The target is a (2Fe-2S)-binding protein from Alicyclobacillus: MSWTKVASLSEVPVGAMKQVTIDDLDIAIYHTDQGFYATSDVCTHASAFLTDGKLVGCIVECPKHGGKFNVTNGEPTAFPCVIPVETFPIEMRNDEIWVEA

We start from this antibody Fv, each chain numbered sequentially: VH: EVQLVESGGGLVQPGGSLRLSCAASGFKGRSPRHNWVRQAPGKGLEWVGQIIDQRRRSTTHYAESVKGRFTISRDDSKNSLYLQMNSLKTEDTAVYYCARDEVSSDPDYLYWGQGTTVTVSS VL: DIVMTQTPLSLSVTPGQPASISCKSSQSLSSEYGSSFLNWVLQKPGQSPQRLIYEASNRASGVPDRFSGSGSGTDFTLKISRVEAEDVGVYYCMQDLIGWTFGQGTKLEIK

Computed backbone of the complex, before any changes:
């Protein structure tokens, strides 16, 4: 596990999300009004990227089947998703966004 | 030229074990969801189970008829899906298919292999 | 487990005529967002299965527009507006909400 710079702060304004890749991992980063969070970008219910969906507050909605996850902890919050997405540590460092994966 | 190729089928006695493989090639995107489906002679399609592979963790789900006897796994380095079948019964006789889709902007693709035949007989 | 029930189990259709297949699930397959976890799969004689319809009503790539799916909740229908000789095979509905479950299949033949 190591920390990687994945974006600058200006690339991900409040309310936005962005797909980043570390090695083979597709990771979603989210800039919420509560801060930054990171999860796997792959929906556990459908073969779809969460960053192609919608982010409302701390809830991301999968674009394919409408399943929802709380980005702060990866837990599903709306049927039909029942399997959590993996979360990753994320930090702001001098206007840079860093993720440990 | 996306391709899924099952192998490892054959004749086995009841109570025996067999390991099926599904080799994938030509896929451009990531495929986190992988399924096994079987079809007994003259019968309909029956789902066997799935693995959802998130690289650092995976979750498996099985049909009740095979739970505890069958195990699904993947090897990312070989782009291969496996079905370990233990305590085989005559009811497990079937053609076994692997199936997967791709995570991409085209979610309507569902790819199937050609199938491999398992015969459980004394 | 979700149970999928198809009717009829067999169809014999004159070419050019319509066909309709019903699928009922033991529990709702529709999300509160309008998505439906219902697929239609065709297995032609001697071939591997292929998906025709996903999310109840969306045609998979390359599927002719004479195929259409409809329904929500627990009741779904596949229609073929004009059956052609190449449409012979077995049609399955399949839920993908919790694992997969197939219906019994509907065999379509040309008379």

Every structure and every change in binding here is computed, not measured.

Round one changes heavy-chain arginine 57 to tyrosine, heavy-chain aspartate 101 to asparagine and light-chain leucine 97 to histidine. For predicted binding, this is inconsequential. Tyr57 settles against target Pro84, Asn101 keeps the hydrogen bond to target Ser47, and light-chain Glu55 gains a salt bridge to target Lys64. But His97 gives up target Phe79, perhaps cancelling the gains. The starting design remains our parent, the design we build on.

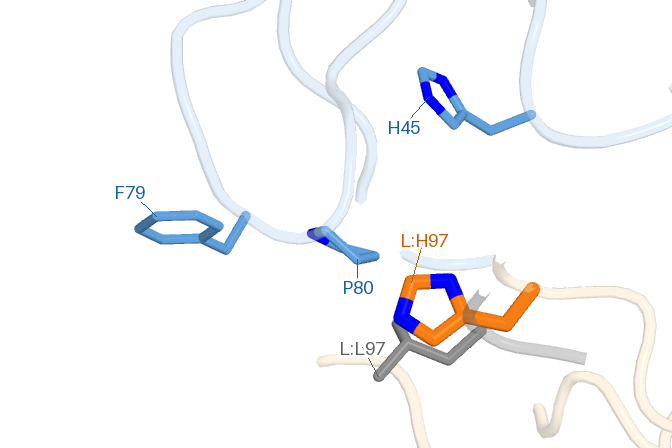
Light-chain leucine 97 to histidine, with the old side chain gray, the new one orange, and target His45, Phe79 and Pro80 blue. These views use one predicted model apiece and draw its polar contacts as dashes; the text counts only contacts that most of the models share.

Now consider heavy-chain glycine 29 to histidine, which is predicted to improve binding. Glycine has no lasting contact, whereas histidine hydrogen-bonds to target Asp26 and rests against target Phe49. A polar aromatic ring plausibly suits both neighbours. Elsewhere, heavy-chain Ser105 gains a hydrogen bond to target Asp52. This becomes the parent.

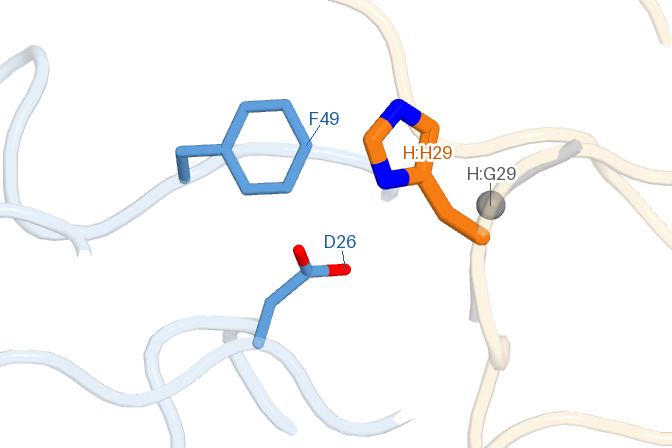
Heavy-chain glycine 29 to histidine near target Asp26 and Phe49, with the old binder overlaid on the new pose.

Should the binder carry heavy-chain arginine 30 to serine, heavy-chain isoleucine 52 to tyrosine and light-chain serine 31 to tryptophan, its predicted affinity falls sharply. In the parent, Ile52 lies against target Thr44 and Ile83, while the other two only graze the surface. The variant cannot be placed reliably, so contacts cannot explain the loss. We keep the parent.

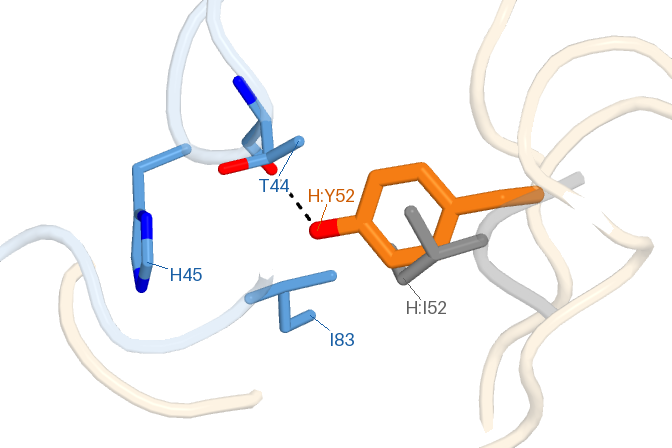
Heavy-chain isoleucine 52 to tyrosine, with target Thr44, His45 and Ile83.

Round four changes heavy-chain serine 31 to aspartate, heavy-chain aspartate 101 to proline and light-chain tyrosine 33 to leucine. This variant is expected to bind more tightly than the parent. In the first light-chain loop, Leu33 covers target Pro63, His65 and Gly66, where tyrosine meets only Gly66. Pro101 surrenders a hydrogen bond to target Ser47, but heavy-chain Asp108 supplies one, and Asp31 merely brushes the target. Leucine's fit may help, though we cannot separate the replacements. All three carry forward.

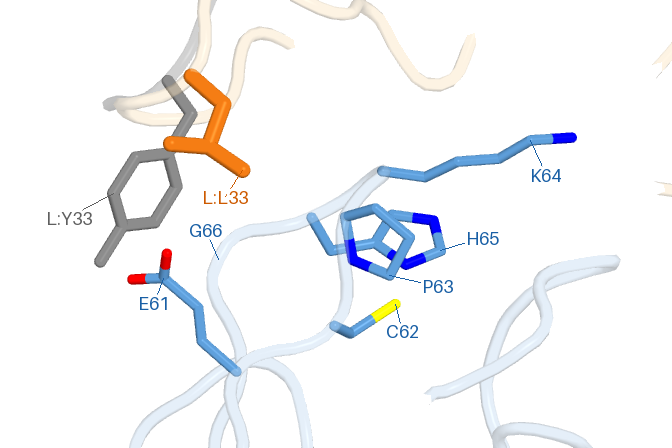
Light-chain tyrosine 33 to leucine beside target Glu61 through Gly66, with the old binder overlaid on the new pose.

Modelled with heavy-chain arginine 56 to lysine and serine 105 to glycine, the binder seems no different in strength. Lys56 keeps target Met1 but releases target Glu86, and glycine lacks the hydroxyl that bonds to target Asp52. A new salt bridge from heavy-chain Arg55 to Glu86 may compensate. The parent stays.

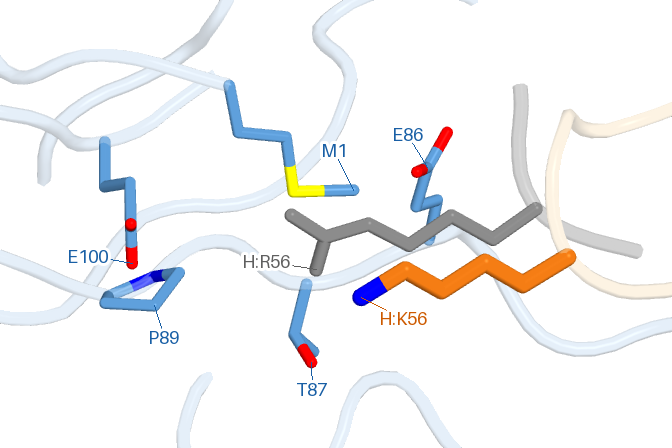
Heavy-chain arginine 56 to lysine, with target Met1 and Glu86.

For predicted binding, heavy-chain glutamine 54 to threonine is harmful. From the second heavy-chain loop, glutamine hydrogen-bonds to the target backbone at Pro84 and Glu86 and lies along Val85. Threonine is probably too short to make those bonds. Heavy-chain Arg55 and Arg56 also lose their backbone bonds to Glu86, so we keep glutamine.

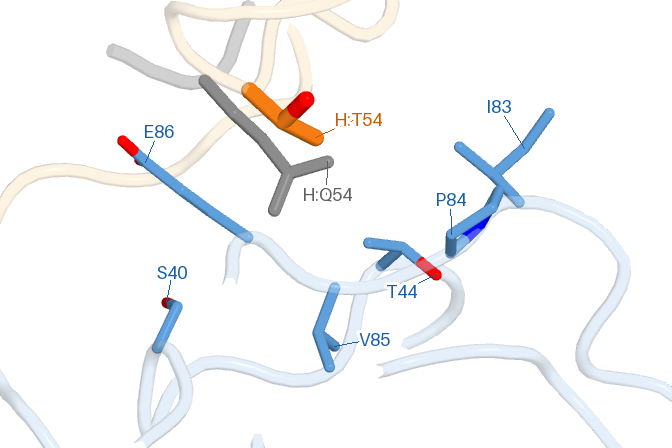
Heavy-chain glutamine 54 to threonine, with target Thr44 and Ile83 through Glu86.

Consider next heavy-chain arginine 30 to lysine, heavy-chain arginine 55 to proline and light-chain leucine 33 to phenylalanine, which together worsen computed binding. Lys30 gains a salt bridge to target Asp24. However, Pro55, having no amide hydrogen, loses the backbone bond to target Glu86, and Phe33 lets go of target Pro63 and His65. Either loss could outweigh the gain, and none of these replacements is kept.

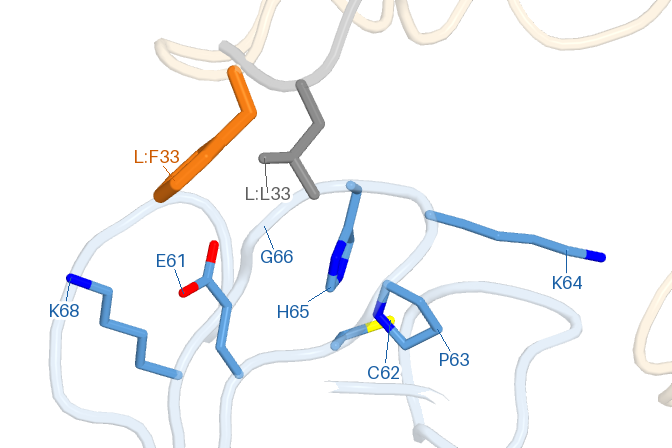
Light-chain leucine 33 to phenylalanine, with target Pro63, His65, Gly66 and Lys68.

If the binder carries heavy-chain histidine 29 to tyrosine, heavy-chain arginine 30 to tyrosine and light-chain leucine 33 to isoleucine, its affinity is predicted to fall. Tyr29 retains target Phe49 but not the bond to Asp26, Tyr30 leaves target Asp24, and Ile33 misses target Pro63. Each sheds something, so the cause is uncertain. The parent stands.

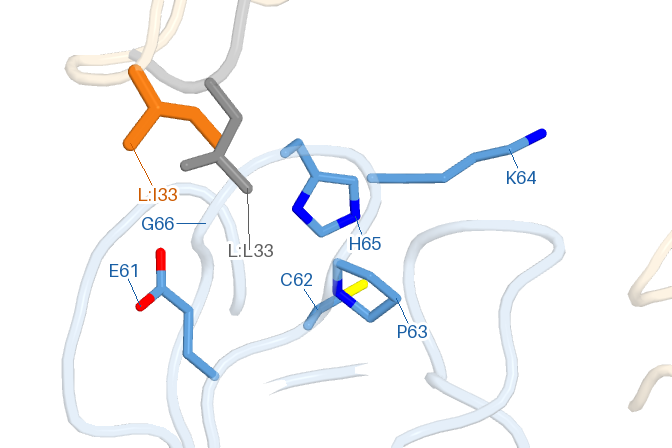
Light-chain leucine 33 to isoleucine, with target Pro63, His65 and Gly66.

Round nine changes heavy-chain histidine 29 to glycine, heavy-chain arginine 30 to proline and light-chain leucine 33 to tyrosine. This variant is expected to bind far less tightly than the parent. It alters the residues that hold target Asp26, Asp24 and Pro63, but without a trustworthy model of the complex we cannot say which contacts go. We set it aside.

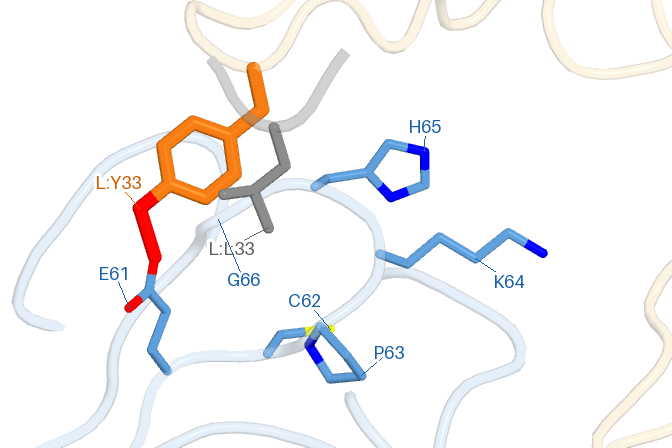
Light-chain leucine 33 to tyrosine, with target Glu61 through Gly66.

The heavy-chain isoleucine 52 to valine variant, modelled on the target, appears to bind about as well as the parent. Both side chains sit against target Thr44 and Ile83, suggesting that a slightly smaller branched hydrocarbon suffices. Isoleucine stays.

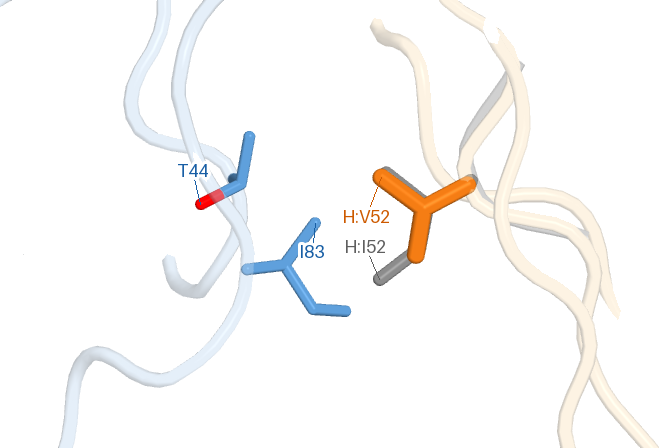
Heavy-chain isoleucine 52 to valine, with target Thr44 and Ile83.

For computed binding, heavy-chain arginine 57 to phenylalanine makes little difference. Arginine has no stable partner, while the ring leans on target Pro84 and Glu86. The contacts do not tell us why this extra packing brings no benefit, and the parent is unchanged.

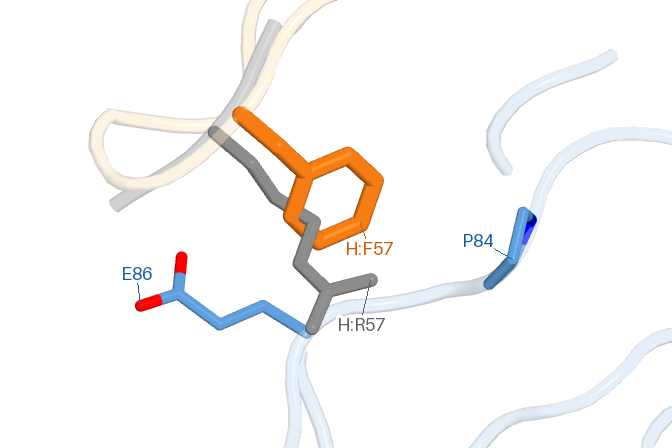
Heavy-chain arginine 57 to phenylalanine, with target Pro84 and Glu86.

Take heavy-chain aspartate 31 to serine with arginine 56 to asparagine, a pair predicted to weaken binding. Asn56 adds a hydrogen bond to target Glu86 but abandons target Met1. Ser31 makes no steady contact, and nearby, heavy-chain Arg30 and Arg33 lose their packing against target Asp24 and Ala46. Aspartate may help position that loop, though the pair cannot establish it. We keep neither.

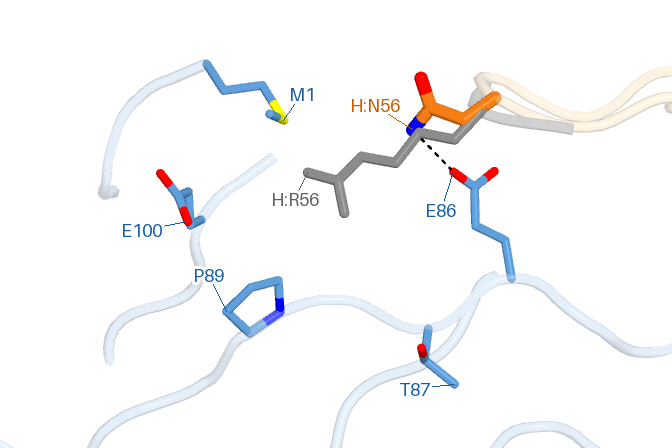
Heavy-chain arginine 56 to asparagine, with target Met1 and Glu86.

Should the binder carry heavy-chain isoleucine 52 to tyrosine alone, its modelled affinity drops. Tyrosine still meets target Thr44 and Ile83, so the contact partners offer no explanation. Since valine is tolerated, we might infer that this spot prefers a compact aliphatic group to a large ring. We retain isoleucine.

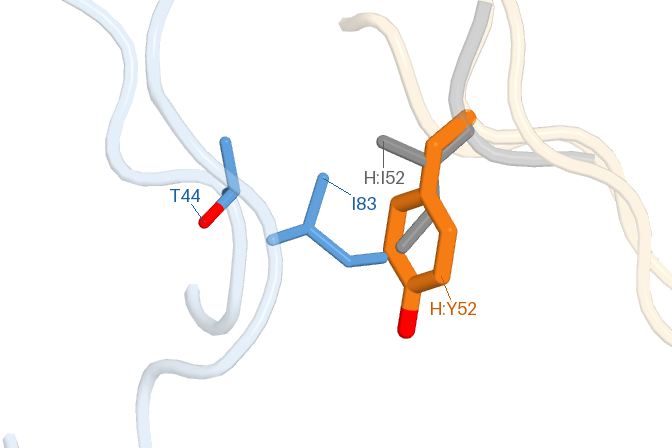
Heavy-chain isoleucine 52 to tyrosine, with target Thr44 and Ile83.

The heavy-chain arginine 33 to isoleucine variant is expected to bind as well as the parent. Isoleucine stays against target Ala46 but forfeits arginine's hydrogen bonds to that residue's backbone and to target Ser47. Heavy-chain Asp31 now bonds to Ser47, which may make up the difference. The parent stays.

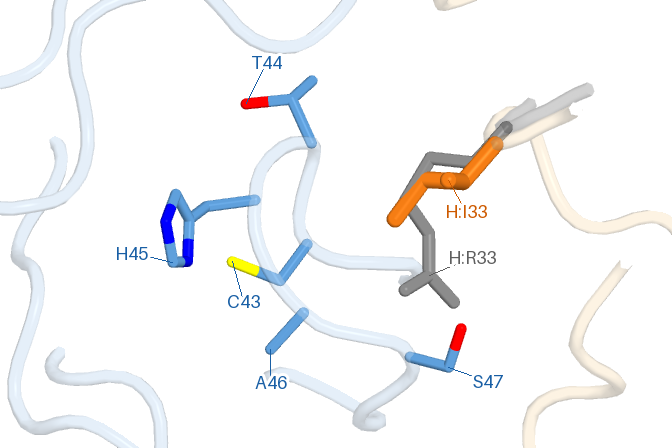
Heavy-chain arginine 33 to isoleucine, with target Cys43 through Ser47.

Modelled with light-chain glutamate 55 to valine, the binder looks weaker. Glutamate forms a salt bridge with target Lys64, which uncharged valine cannot do, and heavy-chain Asp108 loses its bridge to the same lysine. New contacts elsewhere with target Lys64, His65 and Pro80 apparently cannot replace that charge pairing. We keep glutamate.

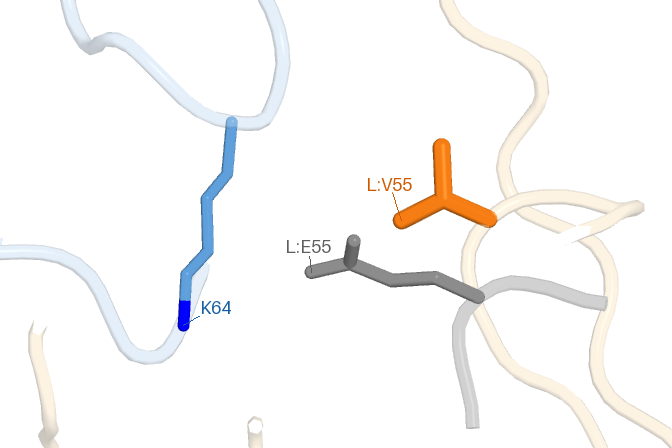
Light-chain glutamate 55 to valine, with target Lys64.

For predicted binding, light-chain isoleucine 98 to leucine is neutral. Neither residue steadily engages the target from this position in the third light-chain loop, which probably explains the indifference. We do not carry it forward.

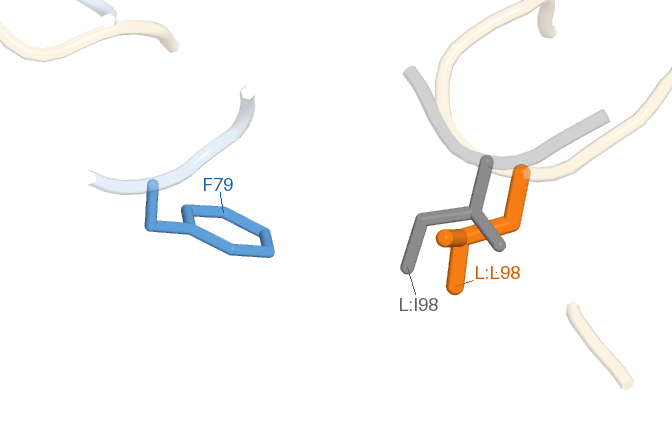
Light-chain isoleucine 98 to leucine, with target Phe79.

Consider heavy-chain arginine 55 to lysine with arginine 56 to histidine, which together improve predicted binding. Like the arginines, Lys55 touches target Leu25, His56 touches target Met1 and Glu86, and both make backbone hydrogen bonds to Glu86. Heavy-chain Asp108 even loses its bond to target Ser47, so the contacts leave the gain unexplained. We keep both replacements.

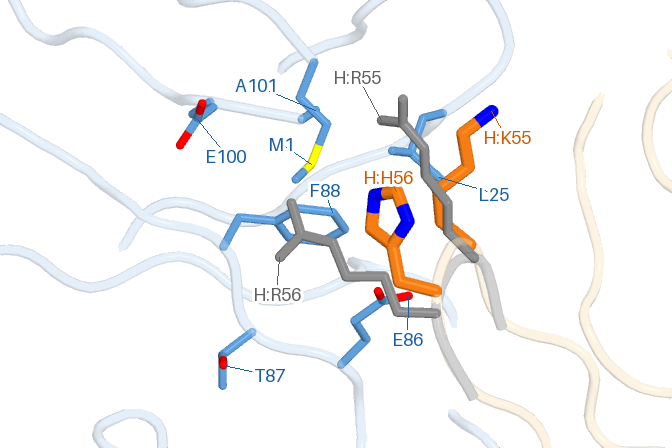
Heavy-chain arginine 55 to lysine and arginine 56 to histidine, with target Met1, Leu25 and Glu86.

That gives us the best design overall: VH: EVQLVESGGGLVQPGGSLRLSCAASGFKHRDPRHNWVRQAPGKGLEWVGQIIDQKHRSTTHYAESVKGRFTISRDDSKNSLYLQMNSLKTEDTAVYYCARPEVSSDPDYLYWGQGTTVTVSS VL: DIVMTQTPLSLSVTPGQPASISCKSSQSLSSELGSSFLNWVLQKPGQSPQRLIYEASNRASGVPDRFSGSGSGTDFTLKISRVEAEDVGVYYCMQDLIGWTFGQGTKLEIK

It carries heavy-chain His29, Asp31, Lys55, His56 and Pro101 with light-chain Leu33. Its interface is confidently modelled, and it is predicted to bind far better than the starting design.

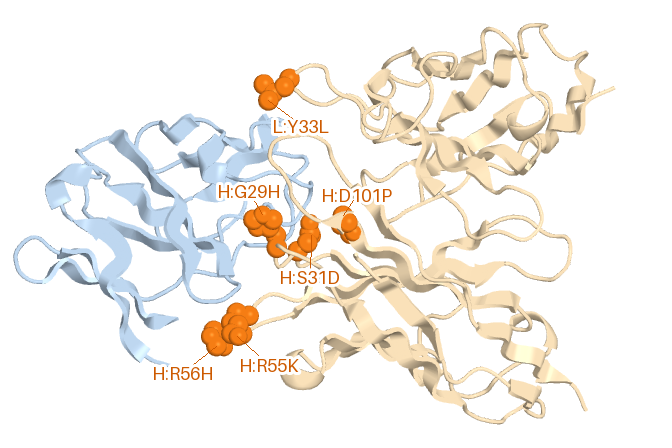
The final complex, with the target pale blue, the binder pale orange and the changed side chains as orange spheres.

So what does this target want? On the heavy chain, the predictions favor a hydrogen-bonding ring at 29 for target Asp26 and Phe49, a compact hydrophobic residue at 52 for target Thr44 and Ile83, and glutamine's reach at 54 for the target backbone. They also favor lysine and histidine together at 55 and 56, with their backbone bonds to target Glu86 intact.

On the light chain, they favor an acid at 55 facing target Lys64 and, less certainly because it never changes alone, leucine at 33 against target Pro63, His65 and Gly66. They argue against tyrosine's bulk at heavy-chain 52, a shorter side chain at heavy-chain 54, and removing the charge at light-chain 55.